# Sequence variants of a minibinder against very short patch repair endonuclease

The target was bacterial very short patch repair endonuclease.

Target sequence: MADKLSPERRSRNMAAIRSKNTKPEMIVRSMVHGLGFRYRLHRKDLPGKPDLVFGPRRKVIFVHGCFWHLHPDPDCKDARIPQSRRGYWLPKLTRNTERDRDHVQQLEAMGWQVLVIWECEVRRPDDLRAKISAFLSP

Starting binder sequence: DEELDEDEYDMMEYILMKLFRIFKKKGITDEEKMFKKFLKALKKKGLGGFSKKLLRKVFKKVLKDLKKQ

Backbone model:
Amino acid sequence: MADKLSPERRSRNMAAIRSKNTKPEMIVRSMVHGLGFRYRLHRKDLPGKPDLVFGPRRKVIFVHGCFWHLHPDPDCKDARIPQSRRGYWLPKLTRNTERDRDHVQQLEAMGWQVLVIWECEVRRPDDLRAKISAFLSP
Amino acid sequence: DEELDEDEYDMMEYILMKLFRIFKKKGITDEEKMFKKFLKALKKKGLGGFSKKLLRKVFKKVLKDLKKQ
Repeated sequence: MADKLSPERRSRNMAAIRSKNTKPEMIVRSMVHGLGFRYRLHRKDLPGKPDLVFGPRRKVIFVHGCFWHLHPDPDCKDARIPQSRRGYWLPKLTRNTERDRDHVQQLEAMGWQVLVIWECEVRRPDDLRAKISAFLSP
Repeated sequence: DEELDEDEYDMMEYILMKLFRIFKKKGITDEEKMFKKFLKALKKKGLGGFSKKLLRKVFKKVLKDLKKQ
């Protein structure tokens, strides 16, 4: 299926694929800002490189794409896998969920509290705002 | 000469899956219109540098697979 590209082309393509600063991520940042909380972005020294880091509070937020991280909500339509290639996708995406779980466990062992926000949750902004506020409040 | 790595192909399949679901929900069957939207979405993801010939081959292959579900 895939073949090797020049290092330059591969680097460009990987940057586009990583999906940092996604629309759901930007919506969450706007909500956090509107609630009055300050944060740092993308600390590379933390497991899983959380999307938002609240250092003084020792809290982190991940904003996950529902397909790429297999949102476990059975009602989430964004997490549906193409049937024709399920044998390819399911093992690949399952490895992502295992990596996500390991990162959360590592963060919690380091004394961080972790909230996962799914991209589909941005479609219910009042519920999401309440969840974020509750998580970030003392 | 021009080839895709696994991550590039995966992103293209994902993009087309989302477009296919939108078109199916709206009852739109115009595949050329879907291809044009596929190209636009690829440009936004930094994947617009491939030839249209390659992208049309990927489009046809992935769309055929999606129609099997």

All structures and binding outcomes below came from prediction, not measurement.

1. The first mutant of the starting design changed L to V at position 4 and Y to F at position 14. Loop residue L4 had no lasting target contact, while Y14, in helix 1, lay against target F67 and W68. The mutant was predicted to be a far weaker binder, so the starting sequence remained the working design. It could not be placed reliably on the target. Loss of the tyrosine hydroxyl was a possible cause, but neither change was tested alone.

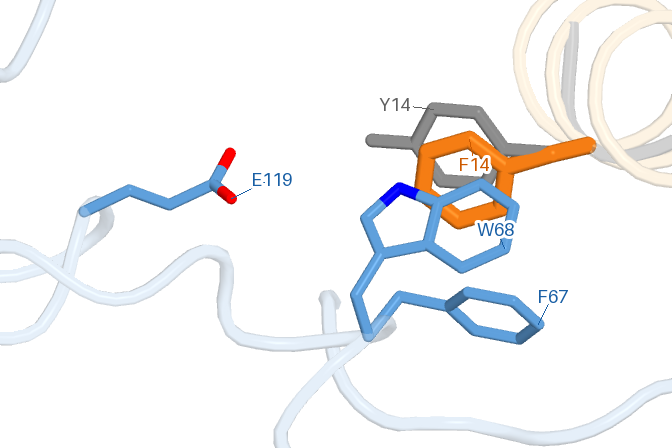
Y to F at position 14, overlaid on the earlier pose near target F67, W68 and E119, with the old side chain gray, the new one orange and target residues blue. In every panel, a dashed line is a polar contact in that particular model; some don't hold up in repeat predictions, and the text doesn't count them.

2. E was changed to F at position 13 in helix 1. The glutamate had rested against target R85 and W89, forming a salt bridge with the former and a hydrogen bond with the latter. Predicted binding was stronger than that of the working design, and the change was kept. F13 lay against target P82, R85 and W89, while binder D65 gained contact with target R85, and binder K68 with target S84. The ring probably covered this proline and tryptophan surface well enough to outweigh the lost polar bonds.

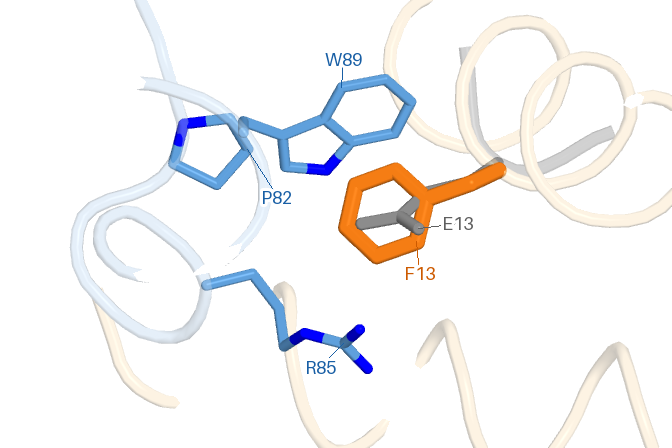
E to F at position 13, with target P82, R85 and W89.

3. This mutant changed D to T at position 5 and L to R at position 55. Loop residue D5 had grazed target R10, and L55, in helix 3, had no persistent target contact. Modelled engagement improved, and the mutant became the working design. T5 still only grazed target R10, R55 stayed off the interface, and binder Q69 lost its packing against target Q83. These contacts did not explain the gain, which could not be assigned to either change.

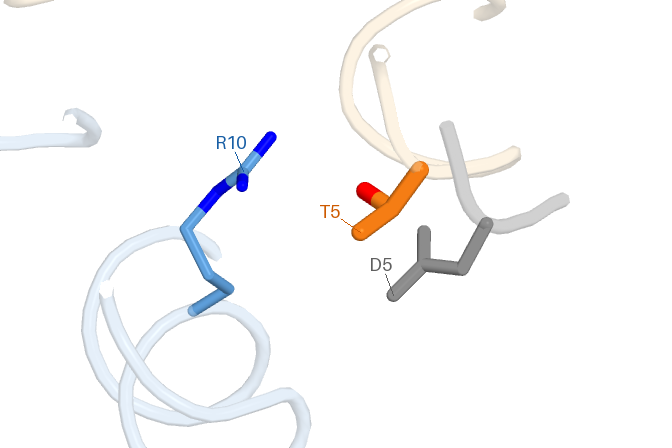
D to T at position 5, with target R10.

4. L was changed to P at position 66, where the helix 3 leucine had rested on target P82. In the modelled complex, the mutant bound far less favorably than the working design and was set aside. P66 made no lasting target contact, although binder D10 gained contact with target W68 and binder D65 a hydrogen bond to target S84. Losing the nonpolar contact was a likely cost, and proline, which lacks a backbone amide hydrogen, may also have disturbed the helix.

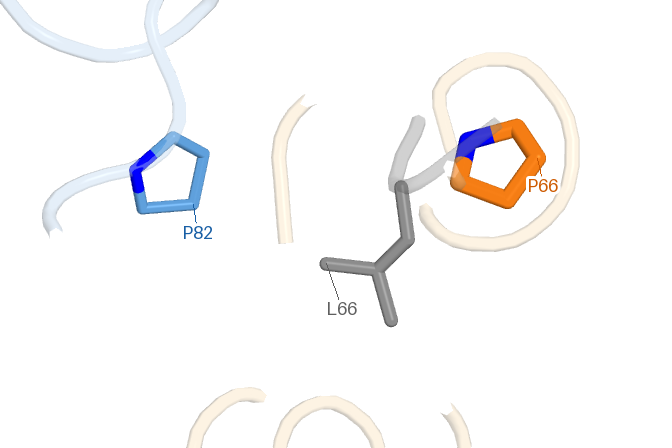
L to P at position 66, with target P82.

5. The next change, L to Y at position 66, again replaced the leucine lying against target P82. This mutant was predicted to be a weaker binder than the working design and was not kept. Y66 did not settle against the target. Binder M17 lost contact with target F67, and binder D65 and K68 lost their hold on target S84. The bulkier, more rigid tyrosine apparently could not reproduce the fit of leucine.

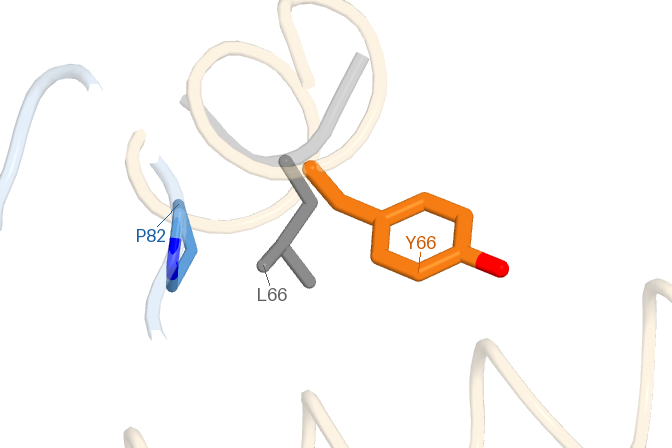
L to Y at position 66, with target P82.

6. K was changed to R at position 44 in helix 2, where the lysine had only brushed target K20. Predicted binding was about equivalent to that of the working design, which retained lysine. R44 had no sustained target contact. Exchanging positive side chains at the margin of the interface presumably left little to gain or lose.

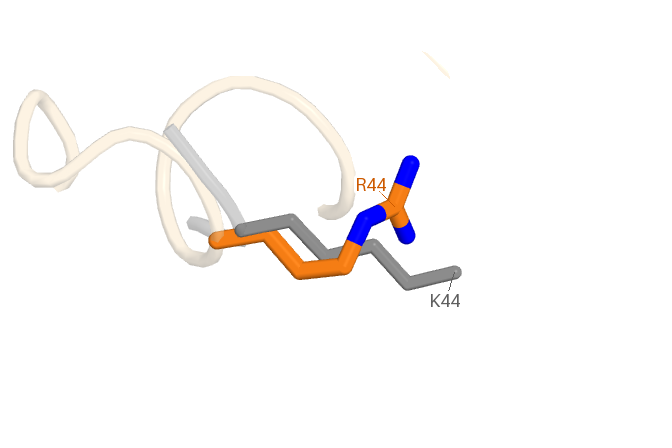
K to R at position 44, with no target residue near enough to be drawn.

7. The binder's tail received two changes, K to L at position 68 and Q to M at position 69. K68 had contacted target S84, while Q69 had lain against target P82 and hydrogen bonded to the backbone of Q83. Computed engagement was reduced, and neither change was retained. L68 only skimmed target S84, and M69 kept the P82 contact without the hydrogen bond. Binder L66 also lost contact with target P82. This target loop may suit polar tail residues better, although the changes were not separated.

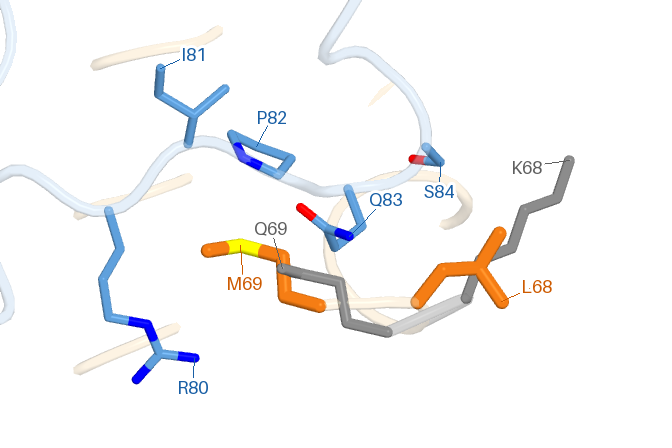
K to L at position 68 and Q to M at position 69, with target R80 through S84.

8. This mutant changed F to D at position 13 and F to Y at position 50. F13 had covered target P82, R85 and W89, while loop residue F50 had just reached target R10. The mutant was modelled to bind less favorably than the working design and was dropped. D13 formed a salt bridge with target R85 and a hydrogen bond with W89 but did not reach P82. Y50 lay against target L5 and R10, and binder K18 lost its salt bridge to target E119. As with the original glutamate, polar bonds at position 13 seemed a poor substitute for the ring, though Y50 may have contributed.

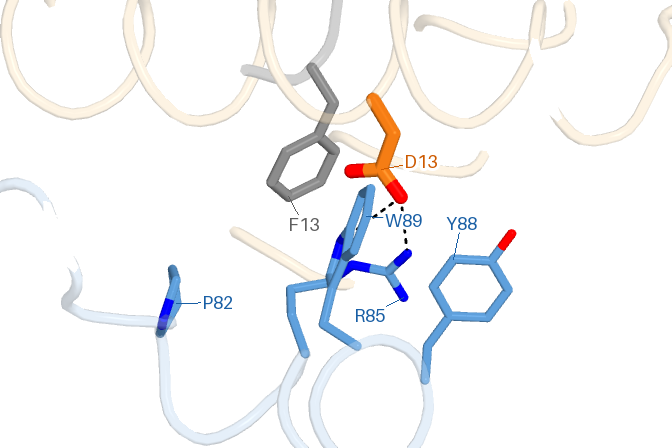
F to D at position 13, with target P82, R85, Y88 and W89.

9. T was changed to Q at position 5, where the threonine had been in marginal contact with target R10. The mutant was predicted to be about as effective a binder as the working design, so threonine stayed. Q5 rested against target R10 and hydrogen bonded to the backbone of target P7. The cost of ordering and desolvating a flexible polar side chain may have offset these contacts.

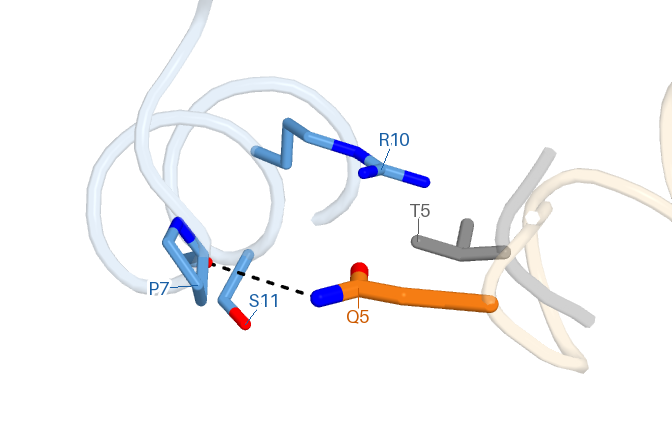
T to Q at position 5, with target P7, R10 and S11.

10. F was changed to V at position 13, replacing the ring that lay across target P82, R85 and W89. Against the working design, predicted binding was far weaker, and phenylalanine was retained. V13 reached only target W89. Binder L47 and K68 lost contact with target I17 and S84, respectively, while binder T5 and D7 gained contact with target P7 and S11. This single change suggested that position 13 needed reach and a broad face, and that hydrophobicity alone was insufficient.

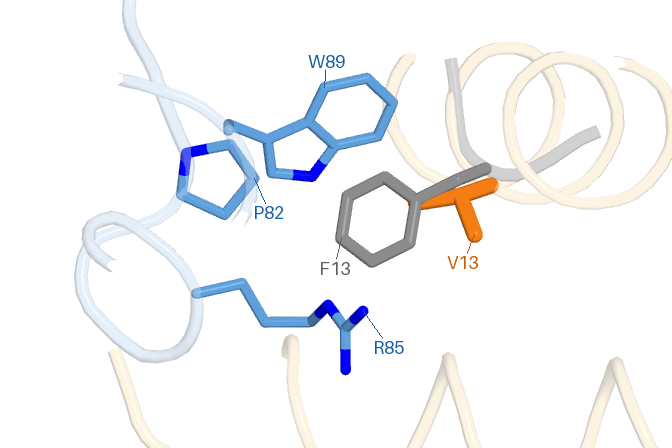
F to V at position 13, with target P82, R85 and W89.

11. This mutant combined F to I at position 50 with L to F at position 66. F50 had grazed target R10, and L66 had sat against target P82. Modelled engagement fell sharply, and the working design was unchanged. I50 only brushed target D3, and F66 had no lasting target contact. Binder D65 lost its bonds to target S84 and R85, and binder M17 its contact with target F67. The resemblance to mutant 5 suggested that an aromatic ring fitted poorly at position 66, although a cost from I50 could not be excluded.

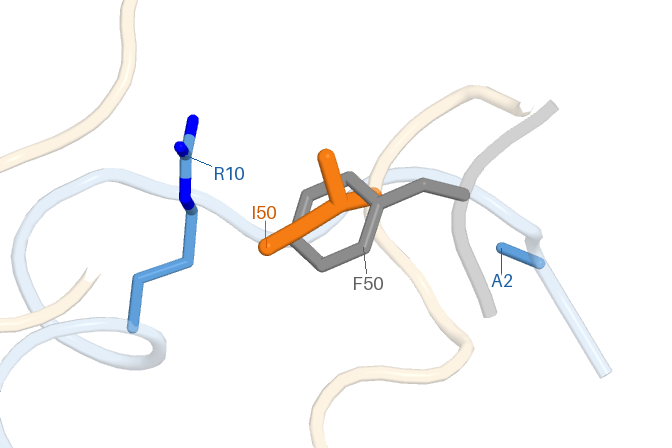
F to I at position 50, with target A2 and R10.

12. Y was changed to R at position 14, together with F to Y at position 50. Y14 had lain against target F67 and W68, and F50 had lightly touched target R10. The mutant was computed to bind far less favorably than the working design and was discarded. No reliable binding arrangement emerged. Because mutant 8 had kept a defined interface with Y50, the likelier cause was replacing an aromatic ring with a flexible, charged side chain at position 14.

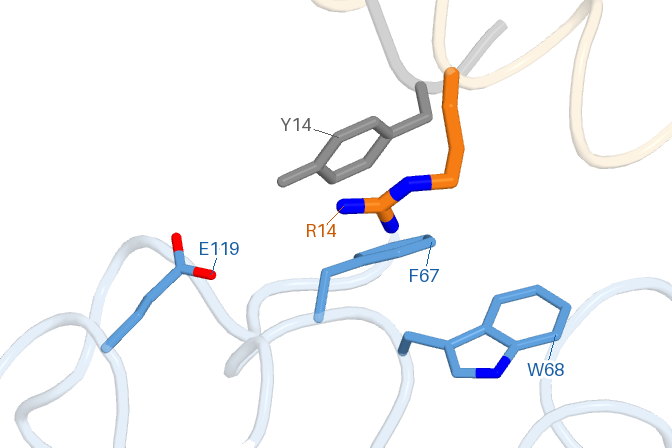
Y to R at position 14, with target F67, W68 and E119.

13. Helix 1 received two changes, Y to Q at position 9 and F to Y at position 20. Neither original residue had been in regular contact with the target. The mutant was predicted to be a stronger binder and became the working design. Q9 and Y20 also stayed off the interface. However, binder D7 gained a hydrogen bond and packing with target S11, and binder D10 gained contact with target W68, while binder L47 lost target I17. The benefit may have come indirectly from the seating of helix 1, and neither change could be credited alone.

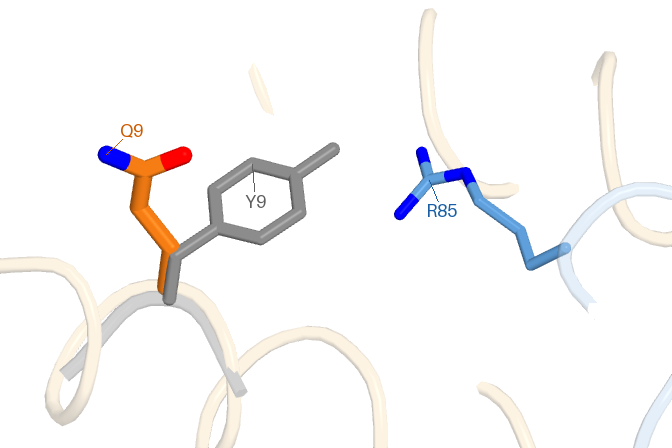
Y to Q at position 9, with target R85.

14. This mutant changed Y to L at position 14 and R to E at position 21, both in helix 1. Y14 had contacted target F67 and W68, while R21 had lain along target R80 and hydrogen bonded to its backbone. Predicted binding was weaker than that of the working design, and the changes were not kept. The binder shifted, with L14 touching target F67, W68 and W89, E21 making no lasting contact, and binder D7 losing target S11. Leucine apparently preserved some nonpolar packing, whereas glutamate could not donate the hydrogen bond. Either change may have caused the decline.

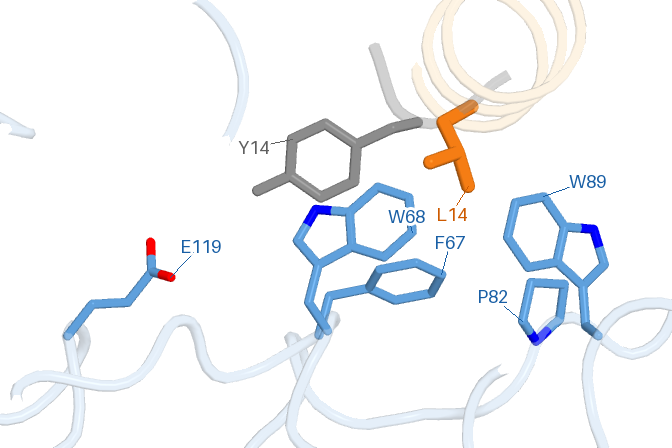
Y to L at position 14, with target F67, W68, P82, W89 and E119.

15. E was changed to Y at position 3, along with Y to N at position 14. Loop residue E3 had hydrogen bonded through its backbone to target R10, and Y14 had rested on target F67 and W68. Computed engagement was greatly reduced, and the working design stood. The model gave no dependable placement for this mutant. Small, polar asparagine was probably a poor partner for the aromatic patch, though the effect of Y3 was not isolated.

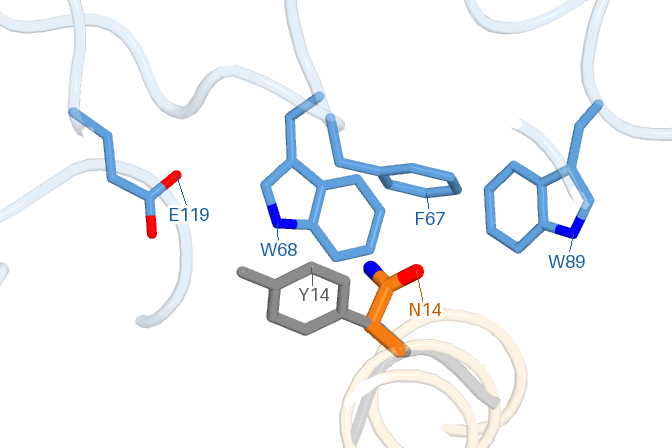
Y to N at position 14, overlaid on the earlier pose near target F67, W68, W89 and E119.

16. This mutant changed E to Y at position 8 and D to I at position 10, both in helix 1. E8 had formed a salt bridge with target R10 and touched M14. D10 had sat against target W68, Y88 and W89, with a hydrogen bond to Y88 and a salt bridge to K92. In the model, the mutant bound far less favorably than the working design and was rejected. Its position on the target was uncertain. Removing acidic partners of the target's basic residues was a plausible cause, but each change's share was unknown.

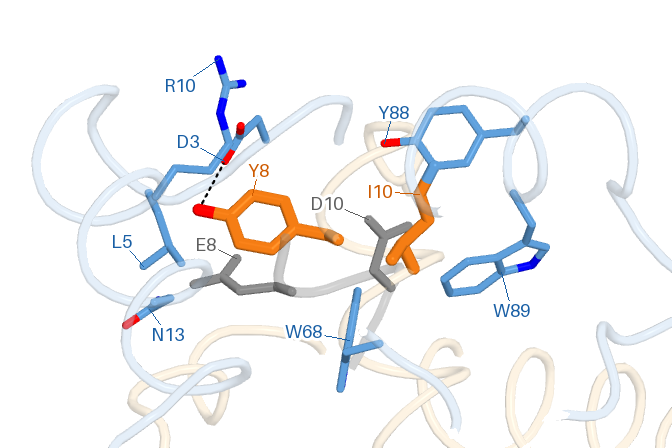
E to Y at position 8 and D to I at position 10, with target residues including R10, W68, Y88 and W89.

17. E was changed to I at position 8, and K to T at position 45. E8 had paired with target R10 and touched M14, while K45, in helix 2, had grazed target M14 and I17. The mutant was predicted to be a weaker binder than the working design and was not adopted. I8 touched target R10 without a salt bridge, and T45 only brushed target I17. Binder E3 lost its hydrogen bond to target R10, and binder D7 its packing against target S11. The result was consistent with a need for negative charge at position 8, although T45 may also have mattered.

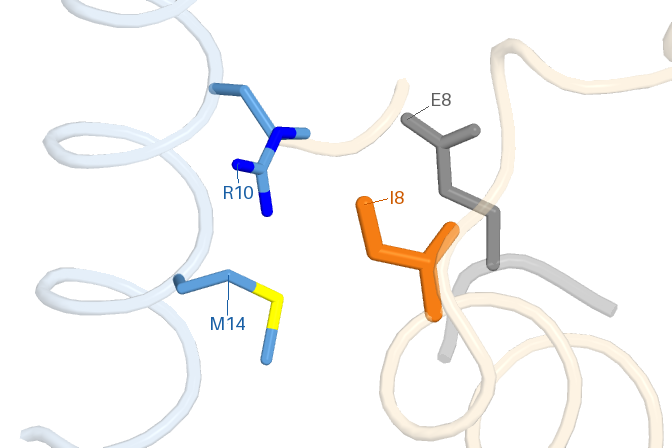
E to I at position 8, with target R10 and M14.

The best design overall was mutant 13, which had a confidently modelled interface and was predicted to bind far better than the starting design. It carried D to T at position 5, Y to Q at position 9, E to F at position 13, F to Y at position 20 and L to R at position 55.

Final binder sequence: DEELTEDEQDMMFYILMKLYRIFKKKGITDEEKMFKKFLKALKKKGLGGFSKKLRRKVFKKVLKDLKKQ

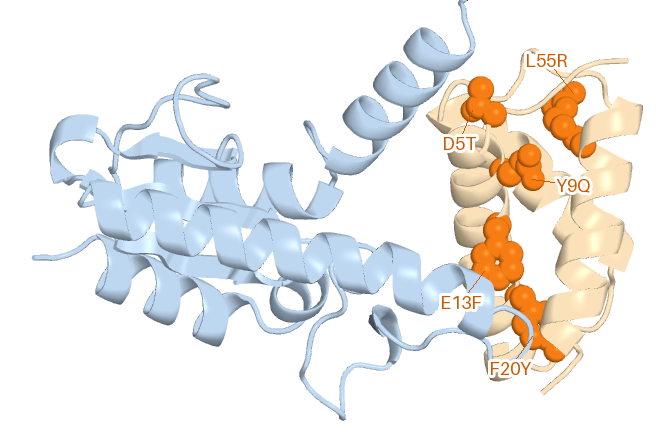
The final complex, with the target pale blue, the binder pale orange and side chains that differ from the start shown as orange spheres.

Overall, the predictions favored a binder whose first helix covered the target's nonpolar surface at F67, W68, P82 and W89. Position 13 did best with phenylalanine, the only gain traced to a single change, and less well with acidic side chains or valine. Tyrosine was favored at position 14, beside binder M11 and M17. Every mutant that replaced it fared worse, although each carried a second change.

Around this core, the predictions favored complementary polar groups: acidic residues at binder positions 6 and 10 facing target Y88 and K92, at position 7 facing target S11 and R18, and at position 8 facing target R10. Binder K18 paired with target E119, and binder R21 bonded to the backbone of target R80. Support for these preferences came from modelled contacts and paired changes only.

At the target's P82 to S84 loop, the predictions favored leucine at binder position 66, flanked by D65 and a polar tail. They argued against proline or aromatic rings at position 66, and against making positions 68 and 69 both nonpolar. Glutamine in place of threonine at position 5 and arginine at position 44 were tolerated without predicted benefit.